# Substitutions in a nanobody against a DUF6869 protein

The surface this nanobody covers is mostly helical, with two stretches of loop, and mixes hydrophobic side chains with polar and acidic ones. It belongs to a DUF6869 domain-containing protein from Falsigemmobacter. All structures and outcomes here are computed, and none is measured.

Target sequence: MSSVIPRTLVATVLGVAPEALPPGDLPVGRLAARLLTFLSESFASEGASPHPEAWTFALYGTLVSDHPELALATLLEMTAQITRFEEAELIASGPLDEFLNAGSAPALLPRIEAAAQASPRFAFLLSGVSPEGSAGTPFWKAIRALGAAAPEPDDLEG

Starting binder: QVQLVESGGGLVQPGGSLRLSCAASGSLSSNAIVGWYRQAPGEQRESVASMLGTIASNYADSVKGRFTISRDNAKNTVALQMNSLKPEDTAVYYCHALNLRRGEVNHYWGQGTQVTVSS

Here is the predicted structure of the unmutated complex.
């Protein structure tokens, strides 16, 4: 079942009237693809001017704080879509770091655990993120345990 | 606002070793992507090594098995151990860091350190 981000939520985050957006709700898979494009092209540009997809990372940040289940769904879609190790680096360093270090993440631990069990690639990415605060919390002990069990993916280029 | 300062470059004979160090000042996230690039005269800057957090490293094919990137978050430093150096490794080496934050992507570069491999 594909998750969607309501058109009205997208409009609110972007500060535009809903009519200024394309019709329909935003599929999480499309957000994931465009966010990956933004991260990859911003990395490649080595000091980019504003990127046309920059809104995706801003929207994602609002999802982390206000709709964390949609943020997690977006992370899982990004994780499924990558083909290069560089993309894994970008997910772990940016969106996953932001999600795991947000105040909203501990409440989702059962969902994070289920996702890591279903996706060895996602479990591996968890191992790439350090806590910004205390590492000794039950949440971070659980995250470390999930990441420690994960083998490095062998299906990513680079 | 992050500043990166490289050190450890110099002149070395073929087959020798050097260790480059990069000191970061300011607030660099322990989850920032860090790496080393190099540029020889008249050539484009190329990626040499990058590090995903503290757990995984990626290397250019030309340096695999000879170079090792490492990171010490307690000292806020990034290092590149360069072994079995070849004349082709002669270049200015730059430390790089990438912060990814809500709505922003910020690149930071050091000023570079010269590595010369010559008889």
């Amino acid at each position: 079942m594909s998750s969607v981000i309501p058109r009205t939520l997208v409009a609110t985050v972007l500060g535009v009237a809903p009519e200024a957006l394309p019709p329909g709700d935003l599929p999480v898979g499309r957000l994931a693809a465009r966010l990956l494009t933004f991260l990859s092209e911003s990395f490649a540009s080595e000091g980019a001017s504003p990127h046309p997809e920059a809104w995706t990372f801003a929207l994602y940040g609002t999802l982390v704080s206000d709709h964390p289940e949609l943020a997690l769904a977006t992370l899982l879609e990004m994780t499924a879509q990558i083909t290069r190790f560089e993309e894994a680096e970008l997910i772990a360093s940016g969106p996953l770091d932001e999600f795991l270090n947000a105040g909203s993440a501990p409440a989702l631990l059962p969902r994070i655990e289920a996702a890591a069990q279903a996706s060895p690639r996602f479990a591996f990415l968890l191992s790439g993120v350090s806590p910004e605060g205390s590492a000794g919390t039950p949440f971070w002990k659980a995250i470390r345990a999930l990441g420690a069990a994960a083998p490095e993916p062998d299906d990513l280029e680079g | 606002q992050v500043q990166l300062v490289e050190s450890g470059g110099g002149l070395v004979q073929p087959g020798g070793s050097l260790r480059l160090s990069c000191a970061a000042s300011g607030s660099l996230s322990s989850n920032a992507i860090v790496g080393w690039y190099r540029q020889a005269p008249g050539e484009q800057r190329e990626s040499v090594a990058s590090m995903l957090g503290t757990i995984a490293s990626n290397y250019a094919d030309s340096v695999k098995g000879r170079f090792t990137i490492s990171r010490d978050n307690a000292k806020n430093t990034v290092a590149l151990q360069m072994n079995s150096l070849k004349p082709e490794d002669t270049a200015v080496y730059y430390c790089h860091a990438l912060n990814l934050r809500r709505g922003e992507v910020n690149h930071y570069w050091g000023q570079g350190t010269q590595v010369t491999v010559s008889s």

Numbering runs sequentially along each chain and follows no antibody scheme. Each round makes one substitution in the binder and compares it with the running best.

## CDR1 and CDR2

Problem: Binder A32 in CDR1 only grazes target S93. What does A to L at position 32 do?

Solution: It comes out behind in the prediction and is dropped. Leucine makes no lasting target contact, although binder R102 gains a salt bridge to target E98. The position may have little room for a larger side chain.

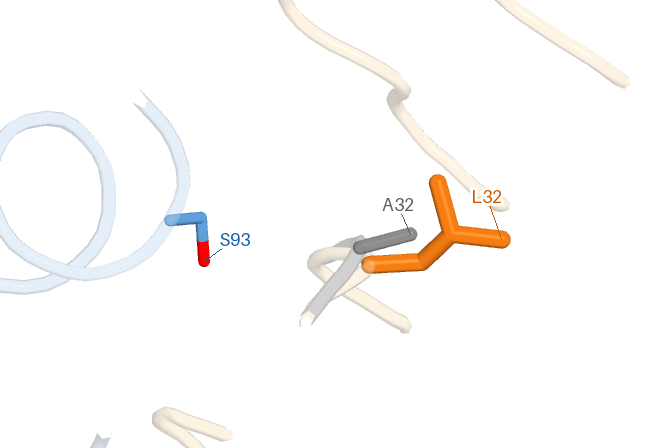
A to L at position 32 near target S93, with the old side chain gray, the new one orange and target residues blue. The close-ups each come from a single predicted structure, whose polar contacts are dashed; the text follows the consensus of the predictions, so the two can differ.

Problem: Binder G53 in CDR2 has no stable contact with the target. How does G to R at position 53 fare?

Solution: The prediction is about level, so glycine stays. Arginine rests against target G128 and hydrogen-bonds to S130, while binder I55 loses target F124 and G128. The gains and losses may cancel.

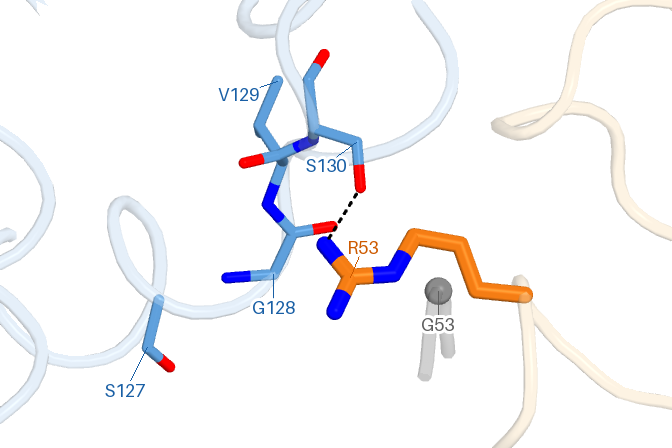
G to R at position 53, with target S127, G128, V129 and S130.

Problem: Binder S30 in CDR1 brushes target S130. What follows from S to N at position 30?

Solution: The substitution is predicted to stabilize the complex and enters the running best. Asparagine hydrogen-bonds to the backbone of target P131, lies against E132 and bonds to it through its own backbone. Binder S29 also gains a hydrogen bond to target D97. The longer polar side chain probably reaches this loop more easily.

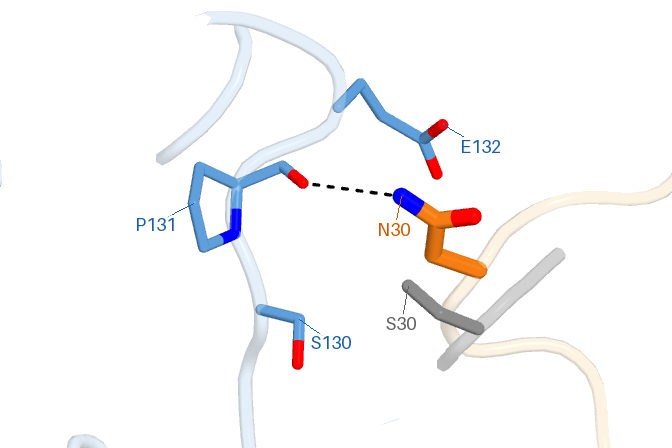
S to N at position 30, with target S130, P131 and E132.

Problem: Binder I55 in CDR2 sits against target F85, E89, F124 and G128. What about I to N at position 55?

Solution: Predicted stability hardly changes, and isoleucine is kept. Asparagine trades that packing for a hydrogen bond to the backbone of target S127, which may compensate. Binder I33 and Y37 also lose target F43 and E46, respectively.

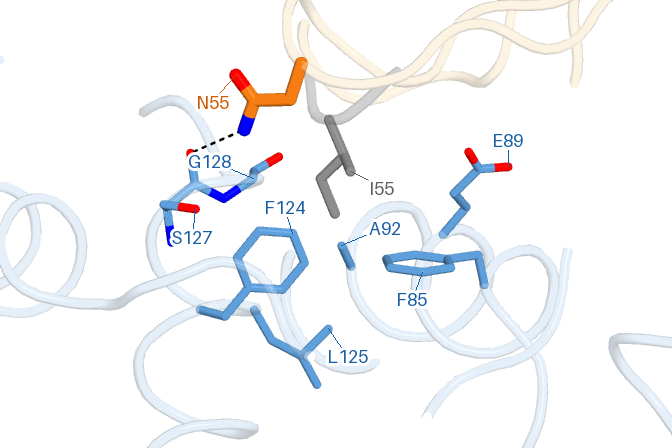
I to N at position 55, with target F85, E89, F124, S127 and G128.

Problem: Binder S29 in CDR1 hydrogen-bonds to target D97 and E132. What is the effect of S to I at position 29?

Solution: This design falls far behind in the prediction and is discarded. Isoleucine finds no lasting partner, and binder N30 loses its bond to target P131, among other shifts. Without a hydroxyl for the two acidic residues, CDR1 probably loses an anchor.

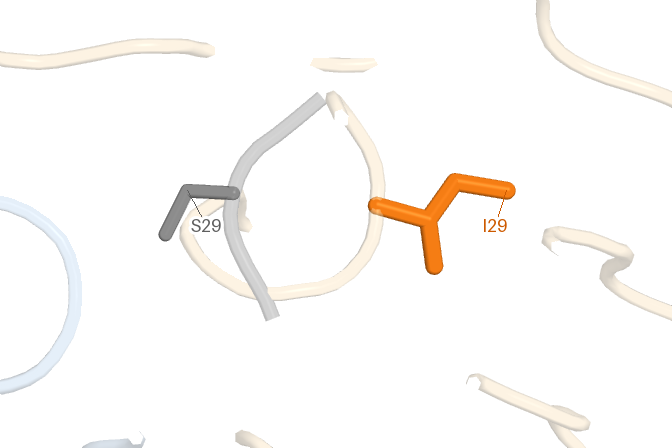
S to I at position 29, with the old binder laid onto the new pose and no target residue near enough to draw.

Problem: Binder I55 still contacts target F85, E89, F124 and G128. How does I to Q at position 55 compare?

Solution: The two come out roughly even in the prediction, leaving the running best unchanged. Like asparagine, glutamine gives up the packing and bonds to the backbone of target S127. Binder I33 shifts from target F43 to E89 and L90. An amide at position 55 seems a fair exchange for isoleucine, but no more.

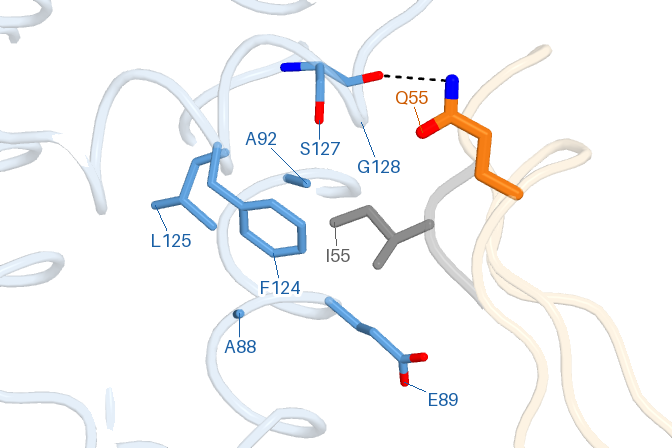
I to Q at position 55, with target E89, F124, S127 and G128.

## CDR3 and CDR2

Problem: Binder G103 in CDR3 lightly touches target A54, F57, A58 and E98. What does G to V at position 103 bring?

Solution: Valine is predicted to destabilize the complex and is not kept. It settles against target A58 alone. That small contact may not repay the strain of placing a side chain that branches so near the backbone.

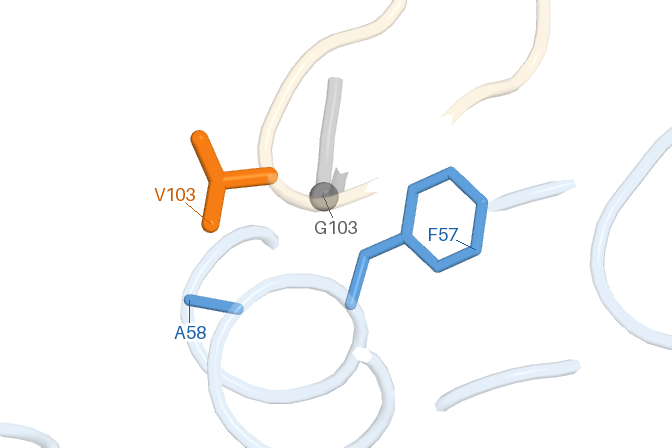
G to V at position 103, with target F57 and A58.

Problem: Binder L100 in CDR3 nestles against target F57, S93 and G94. What happens with L to E at position 100?

Solution: The design comes out far behind in the prediction, so leucine remains. No reliable binding arrangement emerges, and new contacts cannot be described. Burying a negative charge in these largely nonpolar surroundings is probably costly.

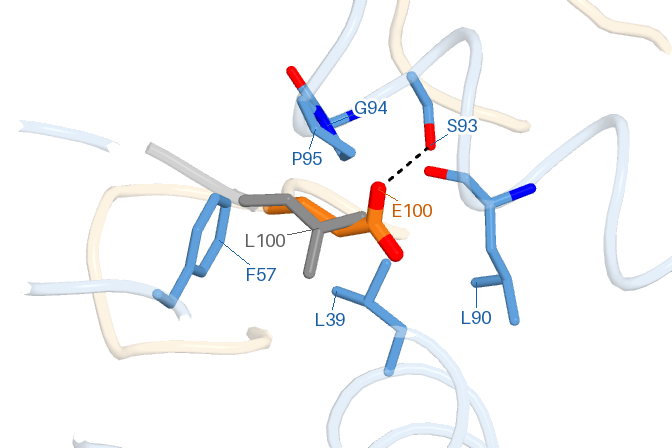
L to E at position 100, with target L39, F57, L90, S93 and G94.

Problem: Binder I55 lies on target F85, E89, F124 and G128. Where does I to F at position 55 lead?

Solution: Phenylalanine comes out ahead in the prediction and joins N30 in the running best. It keeps all four partners and adds target A92 and L125, while binder L52 also reaches A92. The broad ring likely covers this mostly hydrophobic patch more fully than isoleucine or either amide.

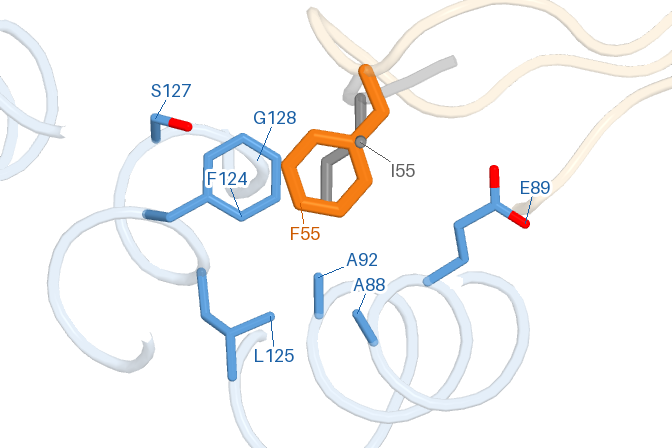
I to F at position 55, with target E89, A92, F124, L125 and G128.

Problem: In the running best, binder L100 contacts target F57, L90, S93 and G94. How does L to F at position 100 turn out?

Solution: The model predicts a less stable complex, and the substitution is set aside. The ring reaches target L39 but leaves S93. Binder N31 gains a bond to target E132, while binder I33 and L52 lose target E89 and A92. The extra bulk may nudge neighbouring loops out of place.

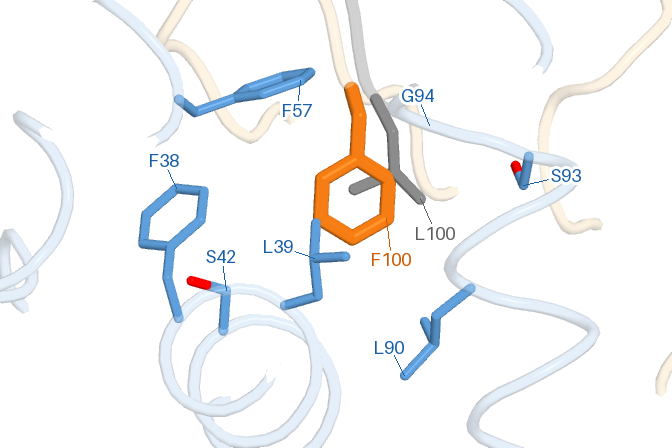
L to F at position 100, with target L39, F57, L90, S93 and G94.

Problem: Binder L98 in CDR3 leans on target F43. What comes of L to P at position 98?

Solution: It is predicted to destabilize the complex greatly and is dropped. Proline still touches F43, and only the contact of binder L52 with target A92 disappears, so the contacts explain little. Proline's rigid ring and missing backbone NH may distort the base of CDR3.

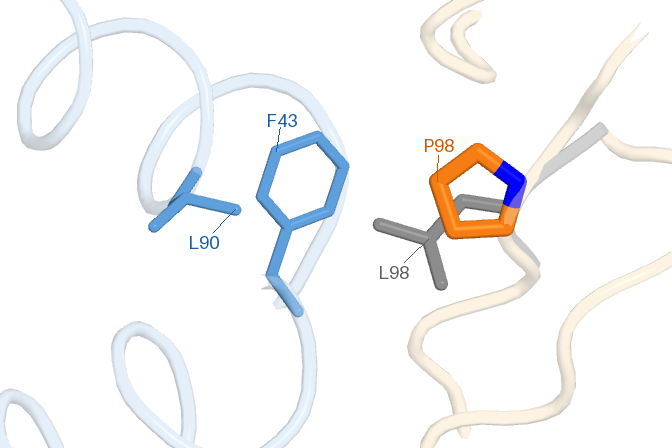
L to P at position 98, with target F43 and L90.

## CDR1 beside the target's S93

Problem: Binder A32 still just grazes target S93. What does A to L at position 32 do with N30 and F55 present?

Solution: This time it lands far behind in the prediction, and alanine stays. Leucine again has no lasting partner. Despite small packing gains elsewhere, binder N31 loses its hydrogen bonds to target S93 and S130 and its contact with V129. The larger side chain probably displaces its neighbour.

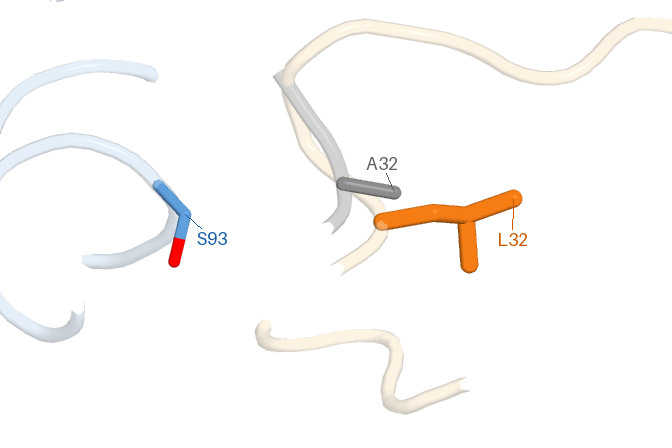
A to L at position 32, with target S93.

Problem: Starting again from binder A32 and its faint contact with target S93, what about T to replace it, that is, A to T at position 32?

Solution: Threonine is predicted to destabilize the complex sharply and is also discarded. It grazes S93 as alanine does, and binder N58 loses a hydrogen bond to target E89. That hardly explains so large a drop, but both replacements suggest that this position needs to stay small.

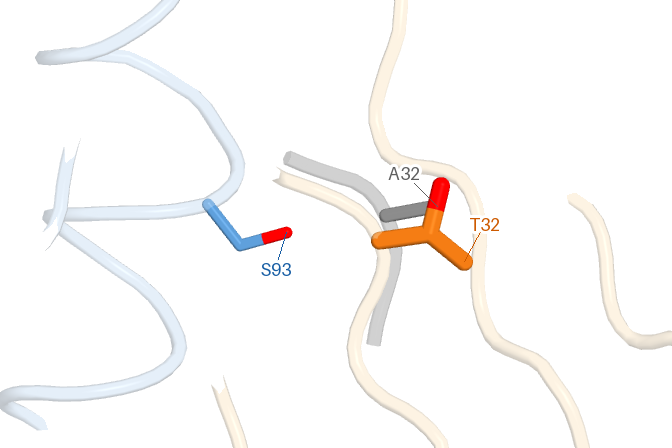
A to T at position 32, with target S93.

## CDR3 around the target's F57

Problem: Binder L100 rests on target F57, L90, S93 and G94. How does L to Y at position 100 fare?

Solution: Tyrosine comes out behind in the prediction, so leucine is retained. It packs as phenylalanine does, gaining target L39 and losing S93, and hydrogen-bonds to the backbones of L39 and F43. Binder N31 again bonds to target E132. Even with these bonds, a ring seems to fit less well than leucine.

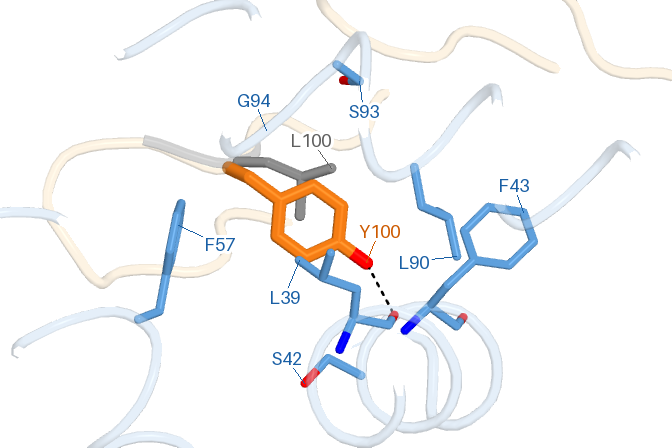
L to Y at position 100, with target L39, F43, F57, L90 and G94.

Problem: Binder G103 skims target A54, F57, A58 and E98. What results from G to Y at position 103?

Solution: The substitution is predicted to stabilize the complex and is carried into the running best. Tyrosine spreads over target F57, Y60, G61, V64 and E98. Binder L100 gains target L39, and CDR2 trades some contacts for others. The long, flat side chain probably reaches a hydrophobic surface that valine cannot.

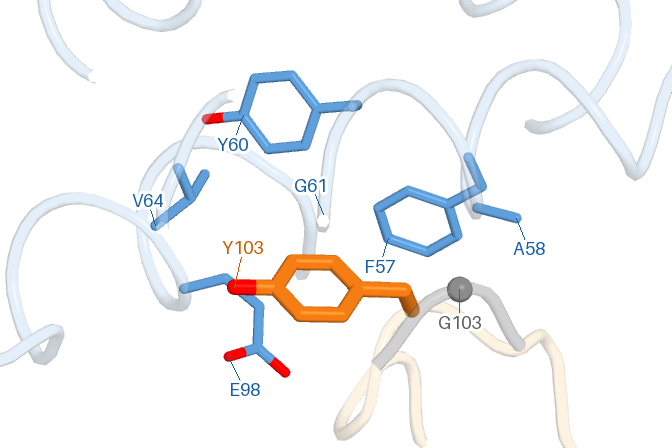
G to Y at position 103, with target F57, Y60, G61, V64 and E98.

## The whole interface

The best design overall carries N30, F55 and Y103. It comes out far ahead of the starting binder in the prediction, with a confidently modelled interface.

Final binder: QVQLVESGGGLVQPGGSLRLSCAASGSLSNNAIVGWYRQAPGEQRESVASMLGTFASNYADSVKGRFTISRDNAKNTVALQMNSLKPEDTAVYYCHALNLRRYEVNHYWGQGTQVTVSS

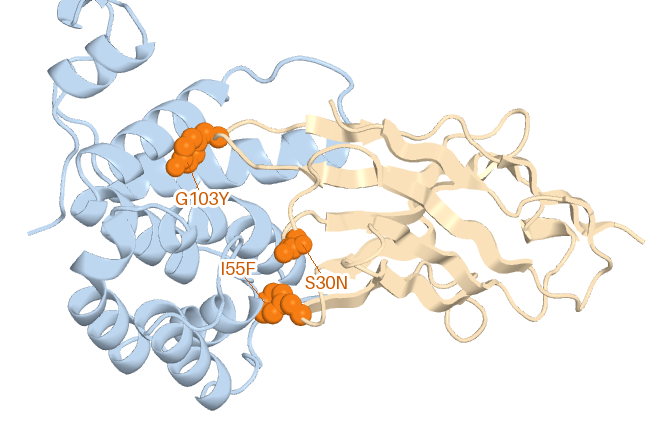
The final complex, with the target pale blue, the binder pale orange and side chains that differ from the start as orange spheres.

## What this target wants

The predictions favor aromatic side chains at two binder positions: phenylalanine at 55, against target F85, F124 and L125, and tyrosine at 103, across target F57, Y60 and V64. At position 100, beside target F57 and G94, they prefer leucine to either ring tried, and strongly to glutamate.

Near target D97 and the loop from S130 to E132, they favor hydrogen-bonding side chains, with serine at binder position 29 and asparagine at 30. Binder N31 and R101 also engage this region, and binder H107 meets target S42 and F43, though none of the three was varied.

The predictions argue against isoleucine at binder position 29, proline in place of the leucine at 98, valine at 103, and enlarging the alanine at 32, even though that residue scarcely meets the target.